# Minibinder variants against a single-stranded DNA-binding protein

The target is single-stranded DNA-binding protein from Bifidobacteriaceae.

Target sequence: MAQQQSTVTISGYVGAEPVSFGRNENFPACSLRIASTQSYYRNDEHQWHDRPTTWMTVKAYRTLASNVLKSVHKGDAIMVYGNLSTESWTKDGNDYNRLILEACAIGHDLNRGTTQFTKRTNQSDTNNQTEKSAQTEEHTHSEKSAQTEQTNSHSHAMNDEFGGDADI

Starting binder: SSAEEAYAIAEAEEYHDLETWKEHILETLREVRRTLSLKEARKFLKNLQNLHGFLRTKRPKAYIRRMMRKARRVIRRIQ

All structures and binding effects here are computed rather than measured.

## D17->E/A62->L

When D17->E/A62->L is modeled, the complex is destabilized. On binder helix 1, E17 keeps the salt bridge to target R98, while position 62 on helix 3 stays off the interface. The binder shifts, and its L18 and K22 lose target F162. The longer acid may be responsible, but neither mutation is isolated. The starting design remains the parent.

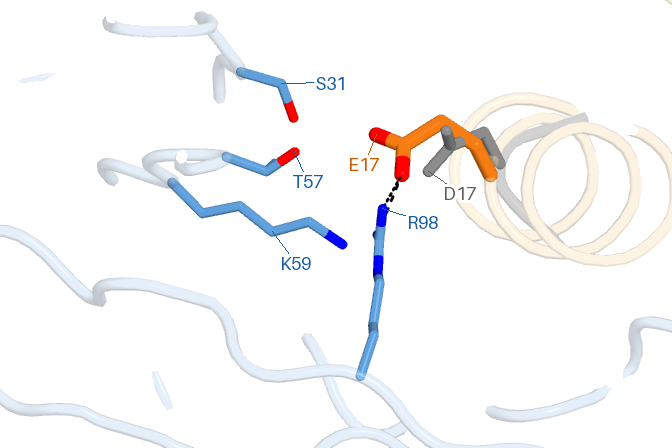
D17->E near target K59 and R98, with the old side chain gray, the new one orange and target residues blue. The close-ups each come from a single predicted structure, whose polar contacts are dashed; the discussion ignores those that don't recur across predictions.

## E19->N/W21->F

In the E19->N/W21->F variant, the binder's predicted hold on the target is stronger. Binder F21 packs against target V19 and F21, as tryptophan does, and also reaches S31. Binder position 19 makes no lasting contact either way, so a better fit of the smaller ring is plausible, though unproven. Both mutations carry forward.

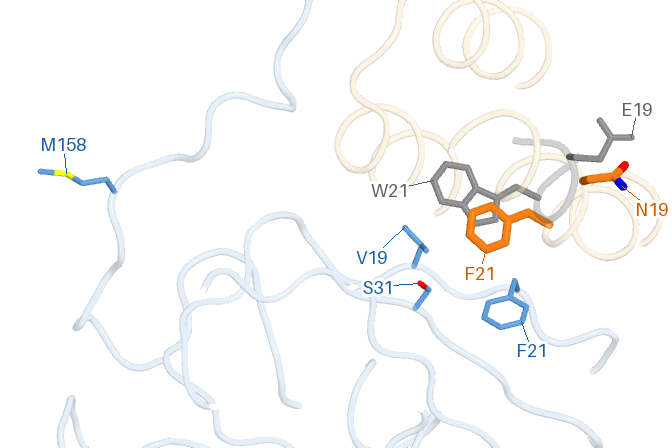
E19->N/W21->F with target V19, F21, S31 and M158.

## H24->M/K61->N

H24->M/K61->N: a far worse binder, by prediction. The parent's H24 rests against target F21 and G22 and hydrogen-bonds to the G22 backbone. Methionine keeps none of this, and binder N47 and N50 also lose target S20 and E17. Binder position 61 stays out of contact, suggesting that this target loop favors a ring at binder position 24. The parent stays.

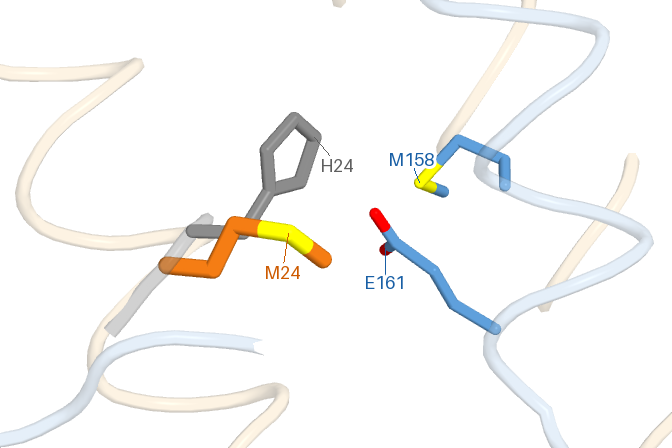
H24->M with target M158 and E161, the parent overlaid on the new pose.

## H24->R/L51->K

The H24->R/L51->K variant is expected to bind far less tightly than the parent and is dropped. It has no reliable pose, so its contacts are unknown. In the parent, H24 and helix 2 residue L51 cover target F21 and V19 respectively, and long, charged side chains probably suit that nonpolar patch poorly.

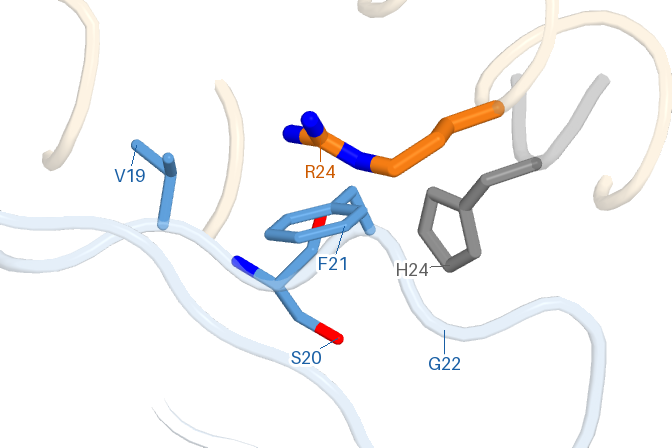
H24->R placed on the parent's pose, beside target V19, S20, F21 and G22.

## H52->E/F54->K

In this model, H52->E/F54->K appears to leave the binder much worse at binding, with no trustworthy placement on the target. The parent's H52 makes no lasting contact, but its F54 lies against target V19, S31, L32 and R33. Lysine would replace that aromatic surface with a positive charge beside an arginine, a likely cause of the loss. Neither mutation is kept.

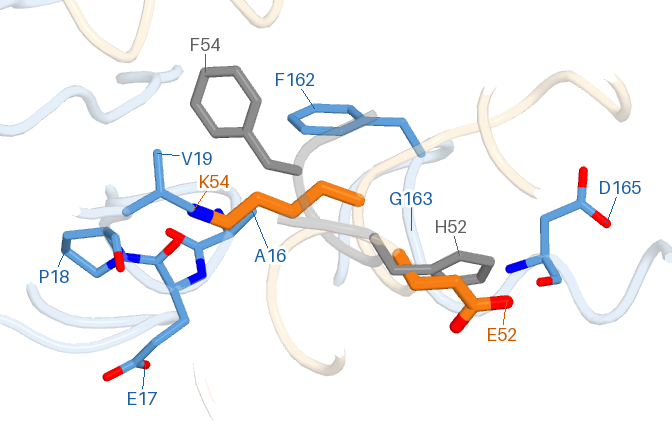
H52->E/F54->K placed on the parent's pose, with target A16, E17, P18 and V19.

## E14->D/N19->M

E14->D/N19->M strengthens predicted binding. Either acid at binder position 14 only grazes target R33. Unlike asparagine, binder M19 packs against target H154 and M158, and its backbone hydrogen-bonds to H154. In the shifted pose, binder Y63 meets target E161, and binder R56 leans on target R33 while nearing the like-charged R98. The added packing may explain the gain. This variant becomes the parent.

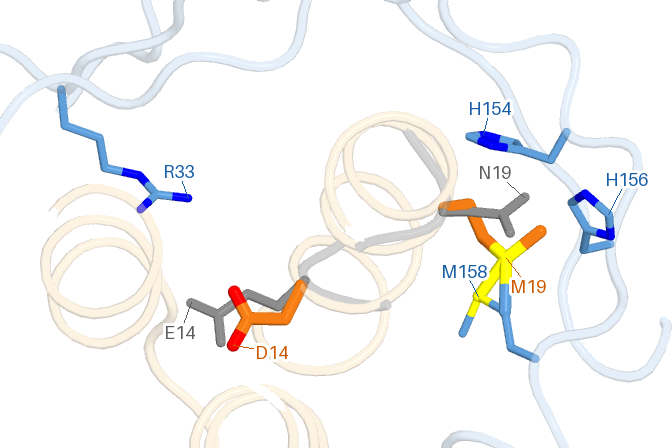
E14->D/N19->M with target R33, H154 and M158, the parent overlaid on the new pose.

## E23->H/L51->M

When E23->H/L51->M is modeled, the complex is stabilized. Binder E23 only brushes target R23, whereas histidine packs against it and forms a hydrogen bond. Binder M51 preserves leucine's nonpolar contact with target V19. Either the new arginine contact or methionine's flexible fit could contribute, and both mutations carry forward.

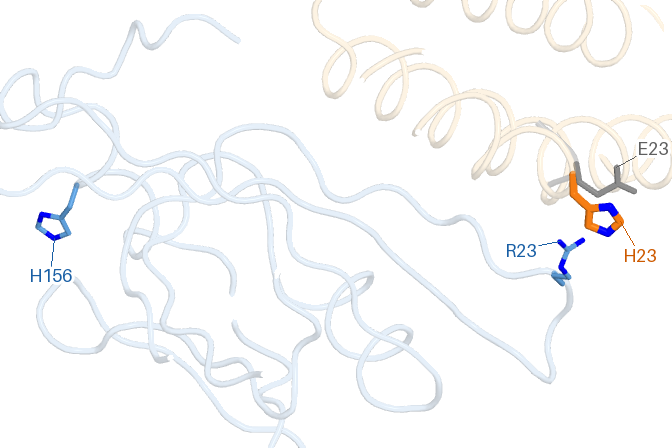
E23->H with target R23 and H156.

## M19->E/T20->E

In the M19->E/T20->E variant, the computed hold is about unchanged. In this parent M19 no longer has a lasting contact, and glutamate adds none. Binder E20 keeps threonine's packing against target F21 and gains a salt bridge to K59, but sits near the acidic E87. Binder A12 and Y15 lose contacts with target W89, so gains and losses may cancel. The parent stays.

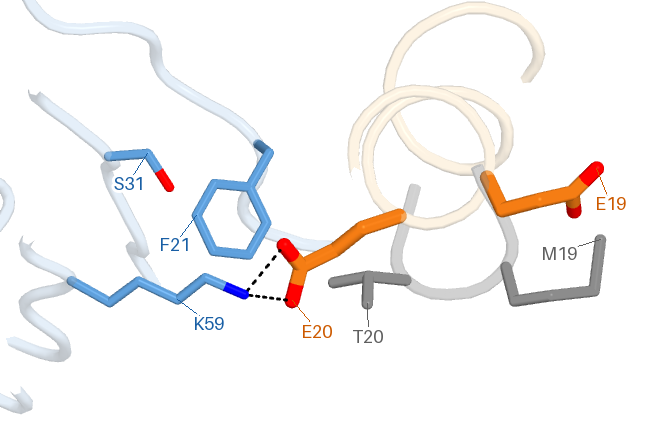
M19->E/T20->E with target F21, S31 and K59.

## Y15->H/R56->K

Y15->H/R56->K: essentially no change in predicted binding. Binder H15 retains target K91 but loses W89. In the binder's loop, K56 gives up packing against target R33 and stays near its charge, though no longer near R98. Reduced repulsion may offset the lost packing. Neither mutation is kept.

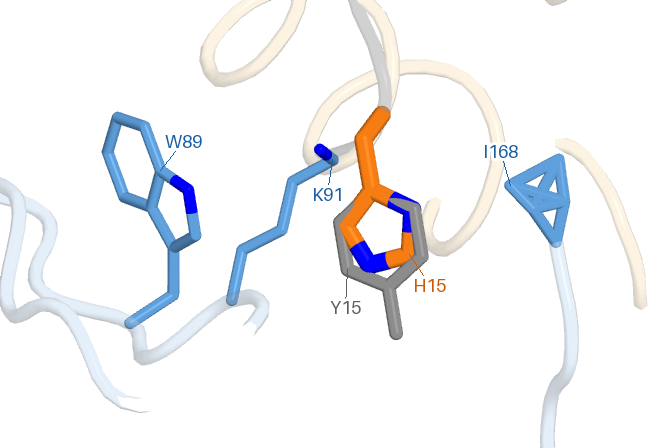
Y15->H with target W89 and K91, the parent overlaid on the new pose.

## H24->F/F54->Y

As modeled, the H24->F/F54->Y variant may well bind as tightly as the parent, which is retained. Binder F24 still packs against target F21 without histidine's bond to G22, suggesting that the ring matters more than the bond. Binder Y54 loses target A16 and the backbone bond to R33, but keeps the other packing and hydrogen-bonds to S31.

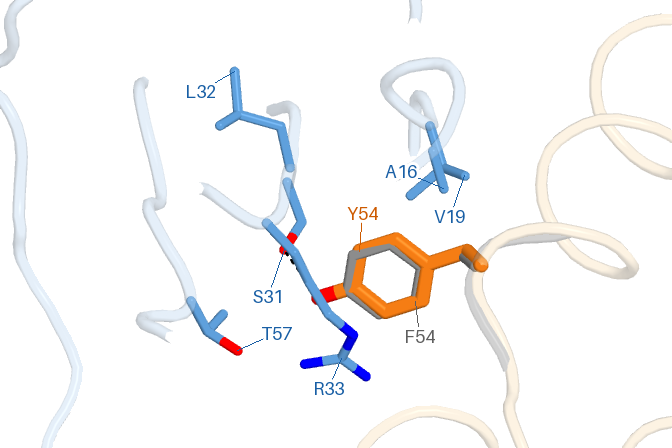
F54->Y with target A16, V19, S31 and R33, the parent overlaid on the new pose.

## E13->P/M51->Y

In this model, E13->P/M51->Y appears to leave the binder far worse at binding. Binder P13 hardly reaches target W89 and R98, which glutamate packs against, and proline may distort helix 1. Binder Y51 keeps target V19 and bonds to the S20 backbone, but binder N47 and H24 lose their packing against target S20 and F21, perhaps through crowding. Either mutation could be responsible, and both are dropped.

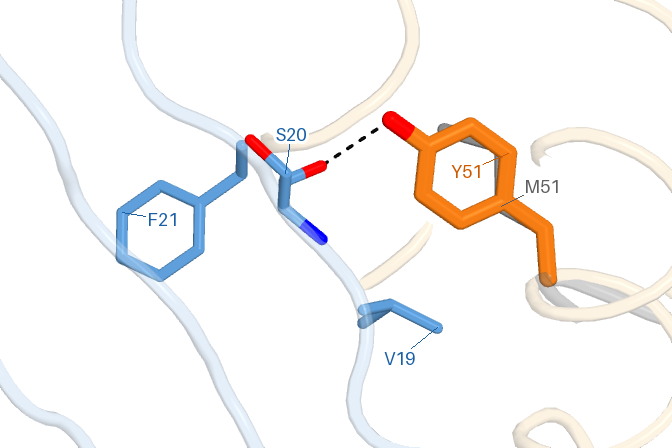
M51->Y with target V19, S20 and F21, the parent overlaid on the new pose.

## E13->M/F54->Y

E13->M/F54->Y leaves predicted binding about the same. Binder M13 packs against target W89 and R98 as glutamate does, so a negative charge seems dispensable here. Binder Y54 again trades target A16 for a hydrogen bond to S31, this time keeping its backbone bond to R33. The parent stays.

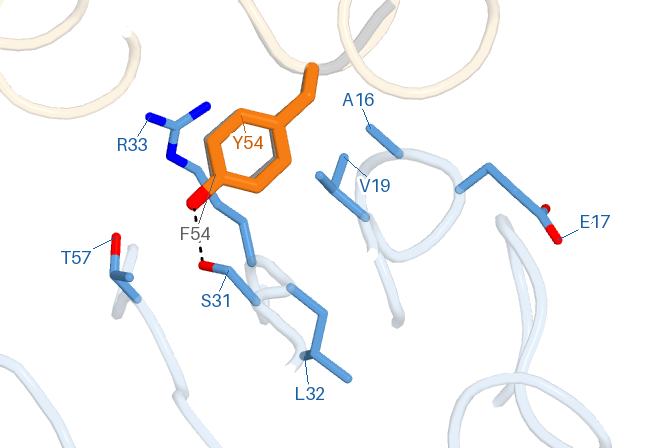
F54->Y with target V19, S31, L32 and R33, the parent overlaid on the new pose.

## F54->Y/R56->K

When F54->Y/R56->K is modeled, the complex is largely unaffected. Binder Y54 bonds to target S31, while binder K56 stops packing against target R33. Binder E13 and Y15 lose target R98 and W89 respectively. Across these pairings, the added hydroxyl seems tolerated without clear benefit. Neither mutation carries forward.

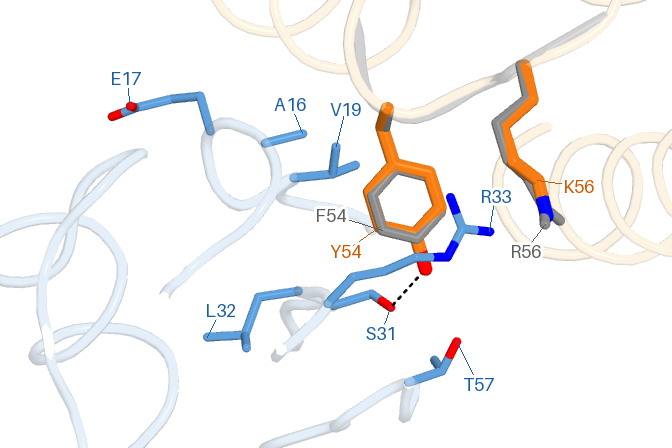
F54->Y/R56->K with target S31, L32 and R33, the parent overlaid on the new pose.

## E13->N/Y15->F

In the E13->N/Y15->F variant, the predicted hold is roughly unchanged. Binder N13 stays against target W89 and hydrogen-bonds to R98 instead of packing there. Binder F15 keeps target K91 but loses W89, a contact that again looks dispensable. The parent is retained.

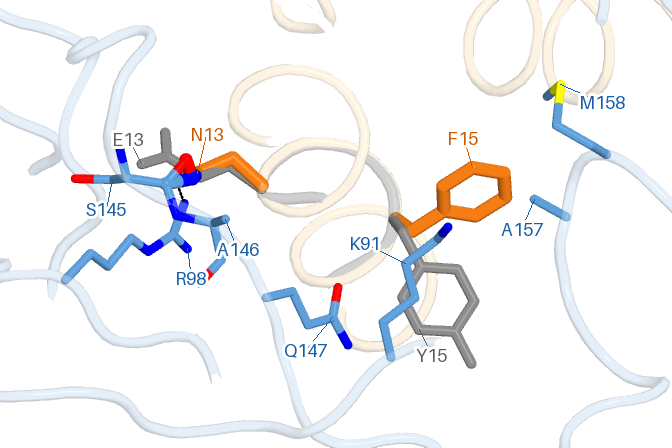
E13->N/Y15->F with target K91 and R98, the parent overlaid on the new pose.

## H23->Q/L55->V

H23->Q/L55->V: no real change in computed binding. Binder Q23 loses histidine's hydrogen bond and most of its contact with target R23, while binder loop position 55 remains off the interface. Binder M19 picks up target F162, which may compensate, or the R23 contact may matter little. The parent stays.

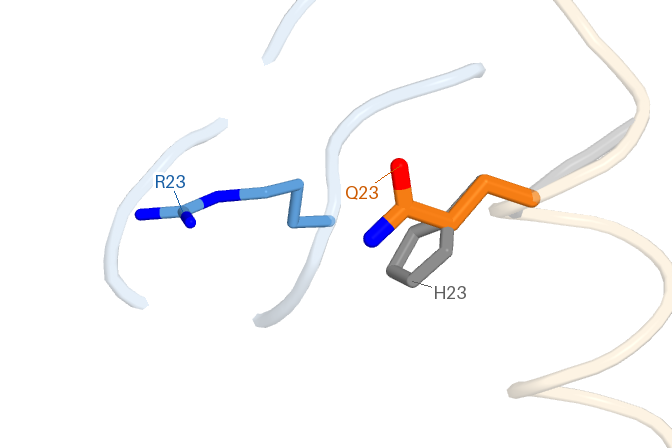
H23->Q with target R23, the parent overlaid on the new pose.

## H16->F/D17->Q

As modeled, the H16->F/D17->Q variant binds less tightly than the parent. Binder F16 still packs against target E87 and W89 but cannot supply histidine's hydrogen bond to E87. Binder Q17 replaces salt bridges to target R33 and R98 with a hydrogen bond to R98. These polar losses probably explain the result, though their shares are unresolved. Both mutations are dropped.

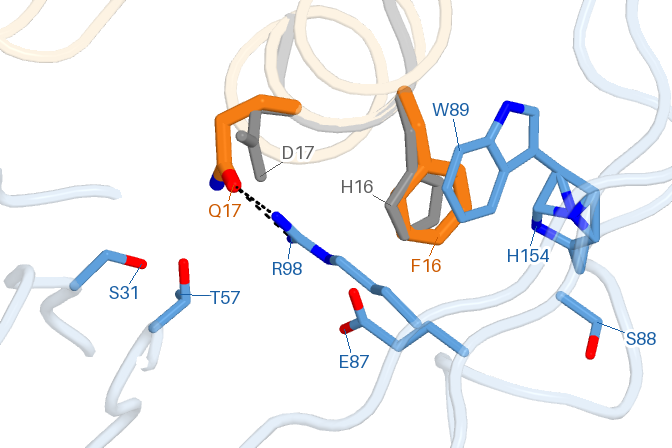
H16->F/D17->Q with target E87, W89 and R98, the parent overlaid on the new pose.

## A12->G/Y15->F

In this model, A12->G/Y15->F appears to leave binding no better or worse. Binder G12 loses alanine's packing against target Y96 and its backbone bond to W89. Binder F15 moves from target W89 and K91 to F162, and binder H16 stops packing against target E87. The contacts do not explain why this costs so little. The parent stays.

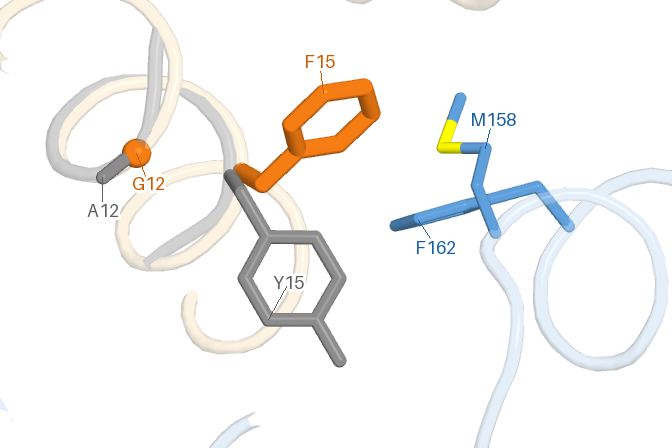
A12->G/Y15->F with target M158 and F162, the parent overlaid on the new pose.

## E14->D/E19->M/W21->F/E23->H/L51->M

The best design carries these mutations. It has a confidently modeled interface and is predicted to bind far better than the start.

Final binder: SSAEEAYAIAEAEDYHDLMTFKHHILETLREVRRTLSLKEARKFLKNLQNMHGFLRTKRPKAYIRRMMRKARRVIRRIQ

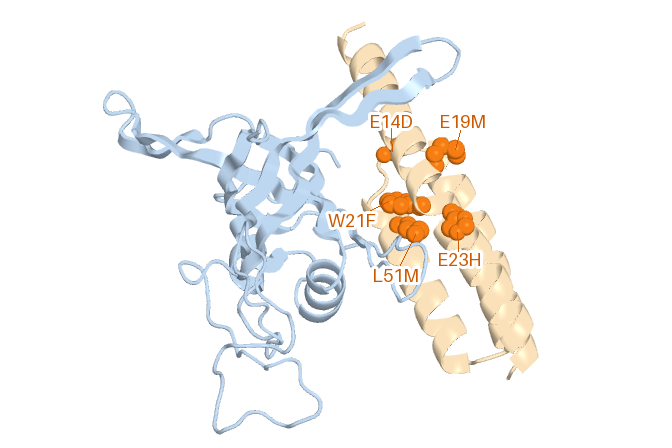
The final complex, with the target pale blue, the binder pale orange and mutated side chains as orange spheres.

## What this target wants

The predictions favor nonpolar cover for target V19 and F21. On the binder, that means phenylalanine at 21, histidine or phenylalanine at 24, methionine or leucine at 51, and phenylalanine or tyrosine at 54, which also lies along target S31 to R33. Binder N47 bonds to the target S20 backbone alongside.

They also favor matched polar groups on helix 1: binder H16 bonding to target E87, and binder D17 pairing with target R33 and R98. Binder H23 suits target R23 but seems replaceable. Binder positions 13, 15, 19 and 56 tolerate some variety, and contacts near the target's C-terminus come and go, making them a doubtful anchor.

Although mutations are only compared in pairs, the predictions argue against positive charges at binder positions 24, 51 and 54, methionine at 24, proline at 13, tyrosine at 51, lengthening D17, and removing the polar pairings at 16 and 17.